Fitting a helical minibinder to an inorganic diphosphatase

How can a helix cover a surface that is both greasy and polar? This site on an inorganic diphosphatase from Bacilli mixes aliphatic and aromatic side chains with charged groups and exposed loop backbone. A binder must shield the hydrocarbon from water while offering partners to any polar groups it buries.

The target sequence: MSRLINVTIDRPIGYKNEQGTVYPINYGHVKNIIAGDGEEQDAYVISNTVNGPIESFEGVLIAIVKRHDDNETKWIISAPGETYTTEELSDKVHFIEQYFDTSIYLVD

The starting minibinder, 87 residues long: SKEFIEALLEEFSEALDYIFEKVEEYGIEELEELKGLAKEMFEVLIDIFEEIAENMSFDNSEFFDVLEKFSELIEKIKEEIEEKKSQ

The two are predicted to dock like this:
């Protein structure tokens, strides 16, 4: 059974960044987990249970987006029991990850 | 897959190296014990990963429990560095 992870949403669905990119999925950080840069671990929320902007999400780690250019990862958190292919996840994060050299690794 | 764990361990190794570099840069001798503990926790993460890779059977609860404790310790070290830096 996978560990439940809490994500605090920093950029909800509809958020527009400085470059004009509109976020089609919720994005935030994982409480109590440190990333490689010493800051809190960033995460995308991708789940059939989420249809709009939210403030927080509790779920399970299903995949990691690894950015090769800066050796940084983003976690993908979903509801328990949901499964996705790397191609499906790539499509869902393409809106922003298209600008980076990335790989997606599933948590089996 | 093994790739996600390898990516995580590489990232956490960098976090550890960054913190150790900062502790050395600011000369914070009081943190040597915490540095040692953080290094031991990272070695436990590596051991758990190797067990996962060998057995193809993963109860990731233990990995995340250790990772969470490792992260808490890194945060504590960061806070003490920031206190020293602001003096």
């Amino acid at each position: 059974m996978s560990r439940l992870i809490n994500v605090t949403i920093d950029r909800p669905i509809g958020y527009k960044n400085e470059q004009g990119t509109v976020y089609p999925i919720n994005y935030g950080h994982v409480k109590n987990i440190i990333a490689g840069d010493g800051e809190e671990q960033d995460a995308y929320v991708i789940s059939n249970t989420v249809n709009g902007p939210i403030e927080s999400f509790e779920g399970v780690l299903i995949a990691i987006v690894k950015r090769h250019d800066d050796n940084e990862t983003k976690w993908i958190i979903s509801a328990p029991g949901e499964t996705y292919t790397t191609e499906e996840l790539s499509d869902k994060v393409h809106f922003i990850e298209q600008y980076f050299d990335t790989s997606i690794y599933l948590v089996d | 897959s093994k790739e996600f764990i390898e990516a995580l361990l590489e990232e956490f190794s960098e976090a550890l190296d960054y913190i150790f570099e900062k502790v050395e840069e600011y000369g914070i001798e009081e943190l040597e014990e915490l540095k040692g503990l953080a290094k031991e926790m990272f070695e436990v993460l590596i051991d758990i990963f190797e067990e996962i890779a060998e057995n193809m059977s993963f109860d990731n609860s233990e990995f995340f429990d250790v990772l969470e404790k490792f992260s808490e310790l890194i945060e504590k070290i960061k806070e003490e560095i920031e206190e020293k830096k602001s003096q």

All structures and binding outcomes here are computed, and none is measured. At the start, the binder's first and third helices form most of the interface. Each mutant is built on the best design so far, the incumbent, and compared with it. Target residues are always identified as such; the others are the binder's.

Take valine in place of Ala7, which rests on target Tyr105, and alanine in place of Ser86, which has no lasting target contact. What is the expected affinity change? An increase, and both mutations carry forward. Val7, on the first helix, reaches target Lys66 as well as the tyrosine. Ala15 gains a backbone hydrogen bond to target Gly36, while Glu14 eases off target Asn71. Valine's extra hydrocarbon is the likely help, though the mutations are not tested separately.

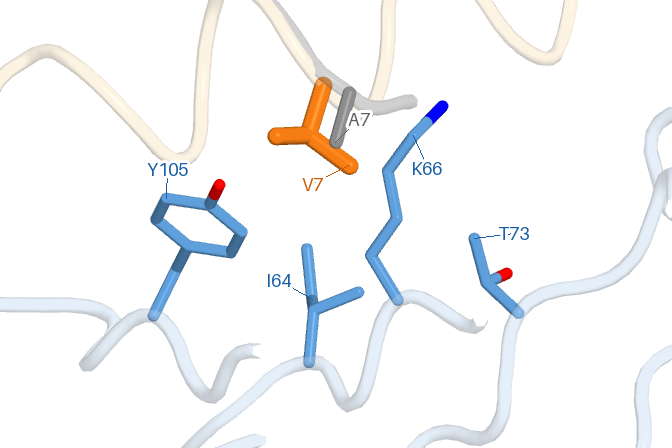
Valine (orange) in place of Ala7 (gray), with target Ile64, Lys66, Thr73 and Tyr105 in blue. Each close-up shows one of several predicted models, with close polar atoms joined by dashes; the discussion ignores those that don't recur across predictions.

Now put tryptophan in place of Phe4, which lies against target Val107, and asparagine in place of Glu10, which forms a salt bridge with target Lys66. Which is predicted to bind more strongly, mutant or incumbent? Neither, so the incumbent stays. Trp4 spreads over target Ile64, Leu106 and Val107, but the salt bridge disappears. The effects may cancel, or both may be small.

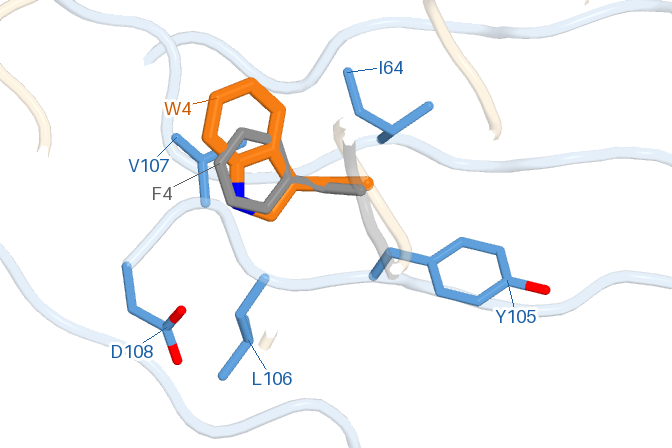
Tryptophan in place of Phe4, with target Ile64, Leu106 and Val107.

Consider leucine in place of Glu10, the partner of target Lys66, and glutamine in place of Phe12, which grazes target Ile34. Does this disrupt association? No, modelled association is unaffected, and neither mutation is kept. Leucine cannot form the salt bridge, but Gln12 hydrogen-bonds to the backbone of target Ile34, perhaps compensating.

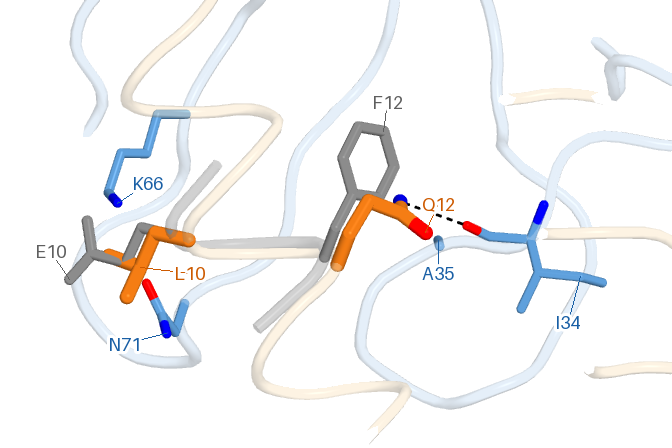
Glutamine in place of Phe12 and leucine in place of Glu10, with target Ile34 and Lys66.

Phe12 brushes target Ile34, and Glu14 skims target Gly36 and Asn71. Are methionine in place of Phe12 and lysine in place of Glu14 tolerated? Yes, and predicted affinity even improves, so both join the incumbent. Met12 remains peripheral, while Lys14 settles against both of its target neighbours and hydrogen-bonds to the asparagine's side chain and backbone. A long hydrogen-bond donor plausibly suits these oxygens better than a carboxylate, although methionine may contribute too.

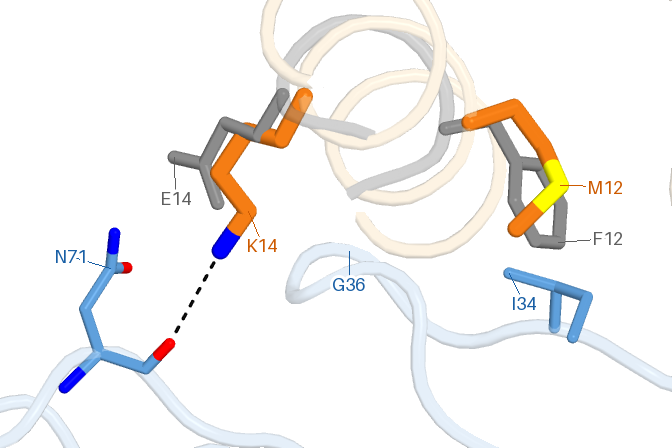
Lysine in place of Glu14 and methionine in place of Phe12, with target Ile34, Gly36 and Asn71.

Leu8 sits against target Ile64 and Trp75, and Glu68 on the third helix pairs with target Arg3. With phenylalanine in place of Leu8 and aspartate in place of Glu68, is predicted binding tighter or looser? Looser, and the incumbent stands. Phe8 additionally reaches target Leu61. Asp68 keeps its salt bridge but loses its packing, and the polar links from Asn60 to target Ser2 and Asp65 to target Arg3 break. The ring may be too bulky, or the acid too short.

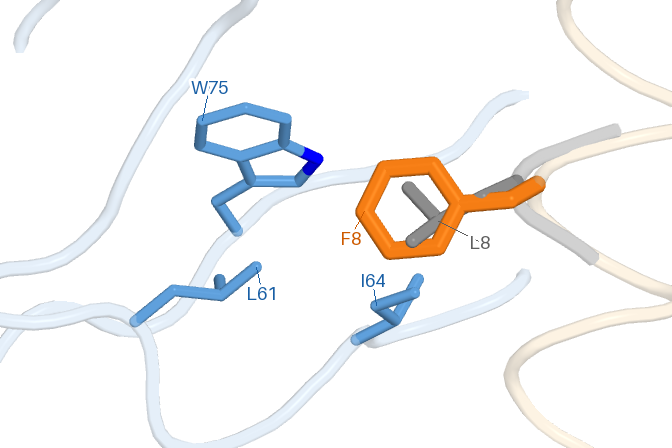
Phenylalanine in place of Leu8, with target Leu61, Ile64 and Trp75.

Try serine in place of Asn60, which hydrogen-bonds to target Ser2 and Arg3, and isoleucine in place of Leu67, which contacts target Ile33 and Trp75. What affinity change is expected? None to speak of, so nothing carries forward. The shorter serine loses those hydrogen bonds and Ile67 retains only target Ile33, suggesting that the missing contacts contribute little.

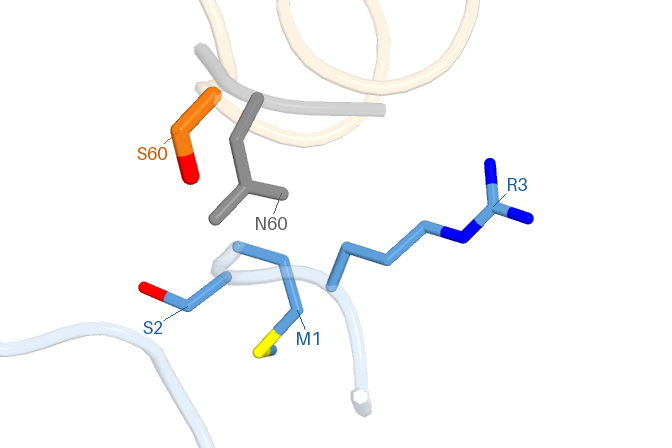
Serine in place of Asn60, with target Met1, Ser2 and Arg3.

Phe4 meets target Val107, and Ala15 nestles against target Gly36, bonded backbone to backbone. Given histidine in place of Phe4 and isoleucine in place of Ala15, which design is predicted to bind more strongly? The incumbent, by a wide margin. The mutant cannot be placed reliably on the target, so no contacts explain the loss. Histidine may be too polar for the greasy patch, or isoleucine may crowd the loop.

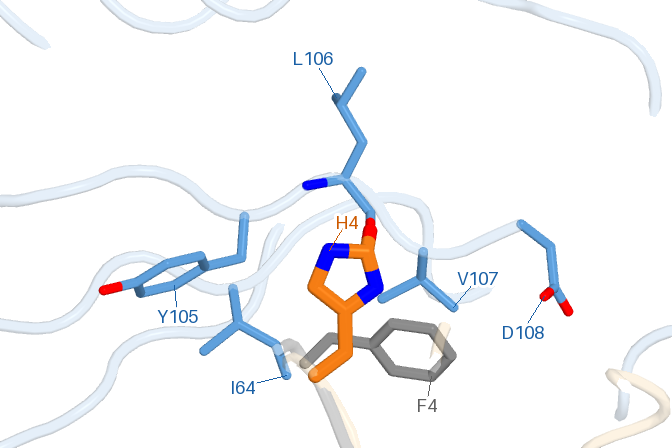
Histidine in place of Phe4, with target Ile64, Tyr105 and Val107.

Glu11 hydrogen-bonds to target Thr73 and the backbone of target Gly36. Does aspartate in place of Glu11 disrupt association? No, computed association is unchanged, and glutamate stays. Asp11 makes the same bonds, although Asn60 loses its bond to target Ser2. In this arrangement the shorter acid apparently reaches far enough.

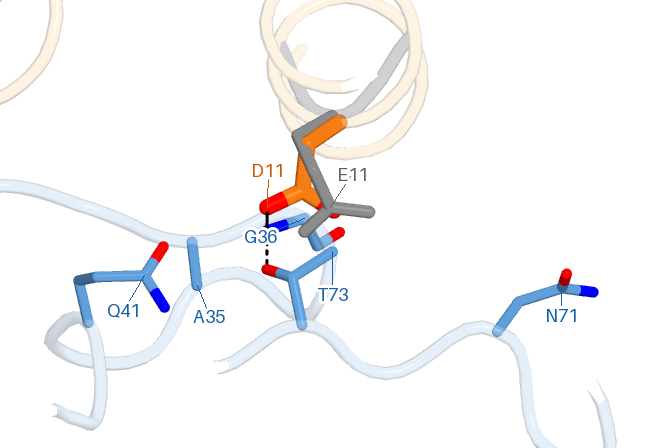
Aspartate in place of Glu11, with target Gly36 and Thr73.

Glu3 leans on target Tyr105, and Asp65 pairs with target Arg3. Are aspartate in place of Glu3 and tyrosine in place of Asp65 tolerated? Yes, with predicted affinity unchanged, so the incumbent remains. Asp3 keeps its contact, while Tyr65 merely brushes the arginine. That salt bridge seems dispensable, perhaps because Glu68 also supplies one.

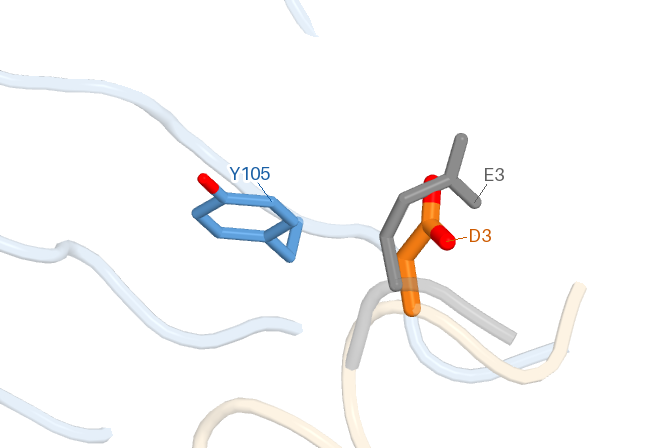
Aspartate in place of Glu3, with target Tyr105.

Leu67 lies against the hydrophobic target residues Ile33 and Trp75. With glutamate in place of Leu67, is modelled binding tighter or looser? Tighter, and this mutant becomes the incumbent. Glu67 itself finds no lasting partner, but the binder repositions. Ser1 gains backbone hydrogen bonds with target Leu106 and Val107, while Ala15 leaves target Gly36 and Lys14 releases the backbone of target Asn71. Burying a charge is costly, so glutamate may steer the binder into another, better-fitting arrangement.

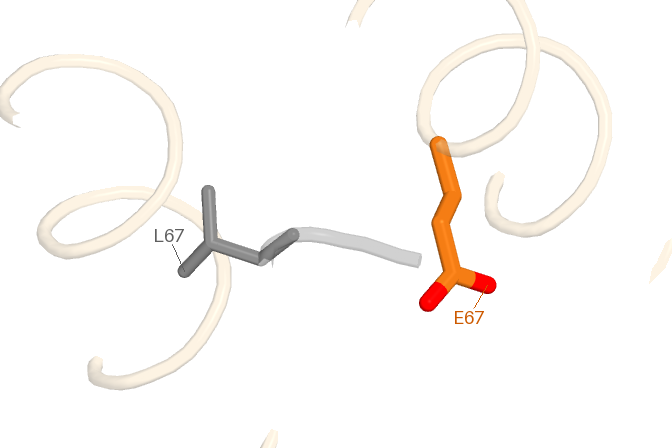
Glutamate in place of Leu67, with the old binder laid onto the new pose.

Glu11 now bonds to the backbone of target Gly36 and rests on target Thr73, while Ser61 has no regular target partner. What affinity change is expected from aspartate in place of Glu11 and threonine in place of Ser61? A large decrease, and both are dropped. Asp11 hydrogen-bonds to both of those target residues and Thr61 to the backbone of target Met1, yet the binder moves and Ser1 loses its new bonds. Local bonds may be coming at the expense of overall fit.

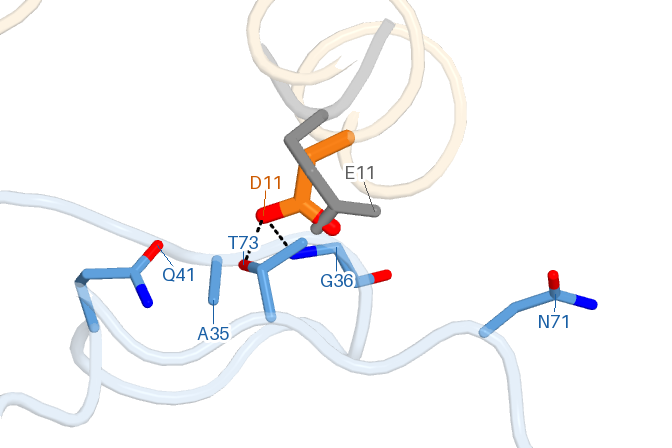
Aspartate in place of Glu11, with target Ala35, Gly36 and Thr73.

What about aspartate in place of Glu11 alone, starting from the same contacts with target Gly36 and Thr73? Which design is predicted to bind more strongly? The incumbent, by far. Asp11 bonds to the threonine but misses the glycine, and the binder again moves, losing the Ser1 bonds. Aspartate is therefore enough to cause the loss. A mutation that was harmless earlier is now costly, probably because the new arrangement needs glutamate's extra reach.

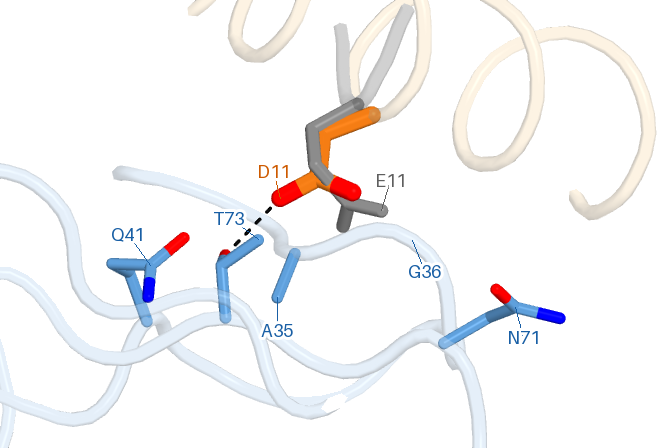
Aspartate in place of Glu11, with target Gly36, Asn71 and Thr73.

Neither Phe58, in a loop, nor Phe64, on the third helix, touches the target consistently in the incumbent. Do leucine in place of Phe58 and isoleucine in place of Phe64 disrupt association? No, predicted association is unaffected, and the incumbent stays. Neither replacement engages the target. Phe64 belongs to the starting interface but seems to have lost that role.

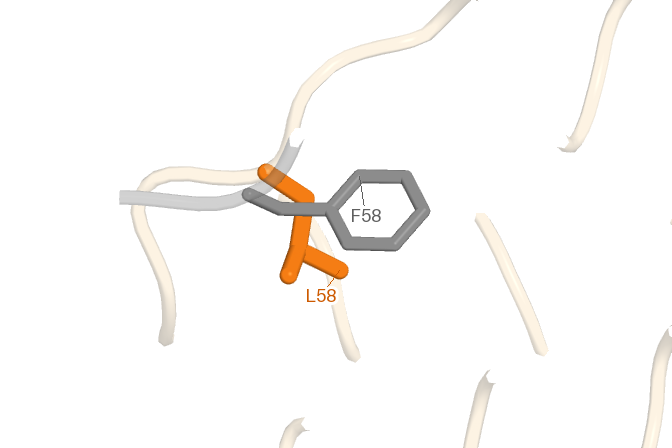
Leucine in place of Phe58.

Ser1 bonds to the backbone of target Leu106 and Val107, and Glu3 rests on target Tyr105. Are proline in place of Ser1 and serine in place of Glu3 tolerated? Yes, computed affinity holds level, and neither is adopted. Pro1 loses the bonds, Ser3 only grazes the tyrosine, and Glu11 trades its bond to target Gly36 for a salt bridge with target Lys66. Losing the Ser1 bonds is thus unlikely to explain the Asp11 penalty by itself.

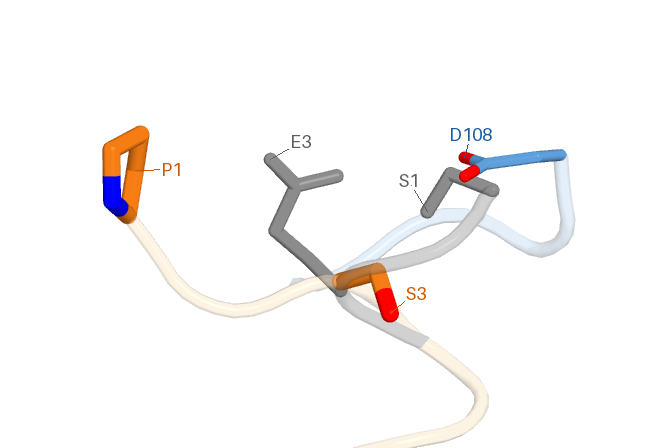
Proline in place of Ser1 and serine in place of Glu3, with target Asp108 and the old binder laid onto the new pose.

Glu51, on the second helix, hydrogen-bonds to target Ser2. With valine in place of Glu51, is predicted binding tighter or looser? Looser, so glutamate remains. Valine makes only glancing contact with target Met1 and Ser2. Its short, nonpolar side chain cannot accept a hydrogen bond, which probably accounts for the loss.

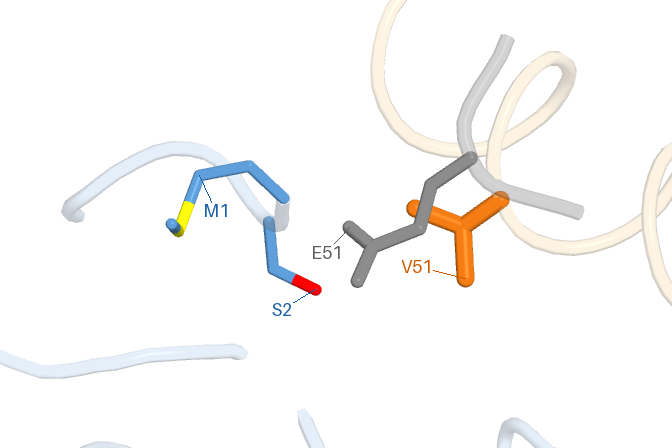
Valine in place of Glu51, with target Met1 and Ser2.

Put aspartate in place of both Glu10, which pairs with target Lys66, and Glu11, which spans target Gly36 and Thr73. What is the expected affinity change? A decrease, and the incumbent holds. Asp10 preserves the salt bridge, but Asp11 misses the glycine, the binder moves, and Ser1 loses its bonds. This again suggests that position 11 needs length.

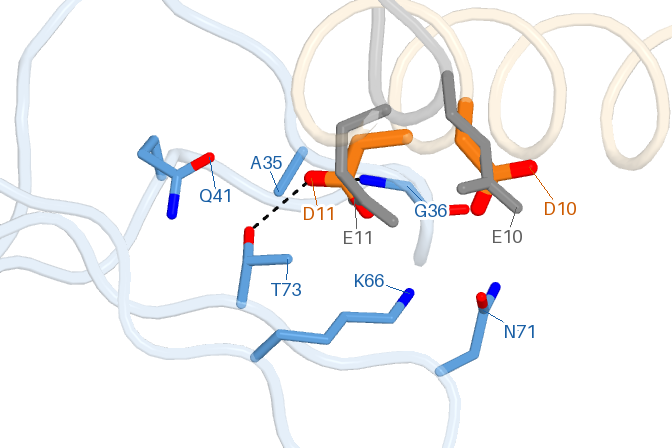
Aspartate in place of both Glu10 and Glu11, with target Gly36, Lys66 and Thr73.

Glu3 contacts target Tyr105, and Asp47 on the second helix forms a salt bridge with target Arg3. With arginine in place of Glu3 and glutamate in place of Asp47, does mutant or incumbent bind more strongly in the prediction? The incumbent does. Both new residues keep the old interactions, so the contacts do not explain the loss, and neither mutation can be singled out.

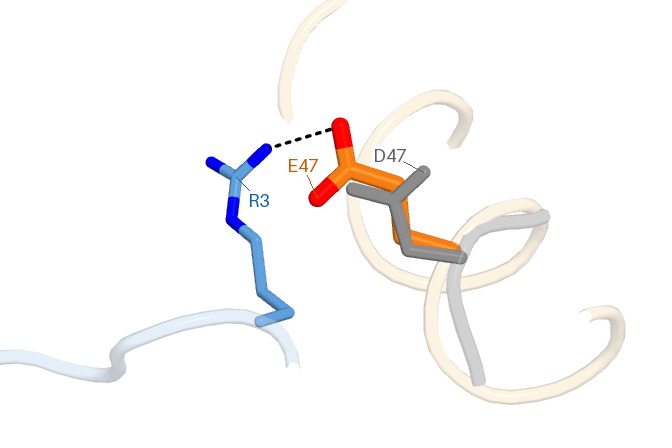
Glutamate in place of Asp47, with target Arg3.

The best design overall carries Val7, Met12, Lys14, Glu67 and Ala86. It is predicted to bind far better than the start, with a confidently modelled interface now built on the first and second helices.

Its sequence: SKEFIEVLLEEMSKALDYIFEKVEEYGIEELEELKGLAKEMFEVLIDIFEEIAENMSFDNSEFFDVEEKFSELIEKIKEEIEEKKAQ

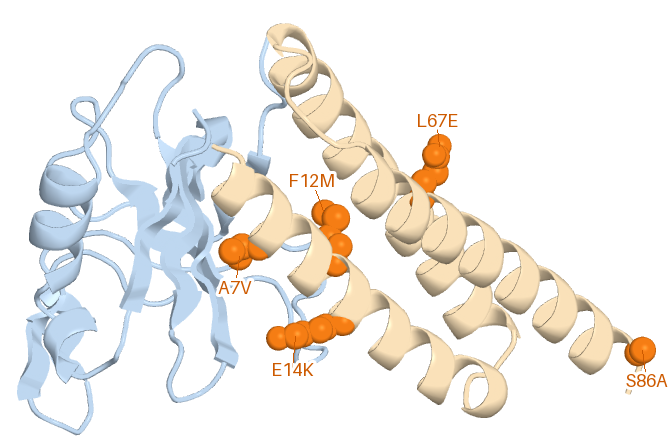
The final complex, with the target pale blue, the binder pale orange and the side chains that differ from the start as orange spheres.

What, then, does this target want? On its strands, the predictions favor hydrophobic side chains from the first helix: an aromatic ring at position 4 over target Ile64 and Val107, valine at 7 beside target Lys66 and Tyr105, and leucine at 8 against target Trp75. Next to these they favor long polar side chains, with Glu11 reaching the backbone of target Gly36 and Lys14 bonding to target Asn71. The Glu10 salt bridge appears replaceable, at least in the earlier arrangement.

The target's loop residues Ile33 and Ile34 receive nonpolar cover from Ala15, Ile19, Leu37, Met41 and Val44, although none of these is tested alone. Near the target's amino terminus the predictions favor acids, Glu51 for target Ser2 and, less certainly, Asp47 for target Arg3. They also prefer glutamate to leucine at 67, even without a direct contact.

The predictions argue against shortening Glu11 in the final arrangement or putting valine at 51. They also disfavor three pairs whose members are never separated: His4 with Ile15, Phe8 with Asp68, and the binder's Arg3 with Glu47. Whenever the binder settles into a new position, a mutation that once looked harmless needs testing again.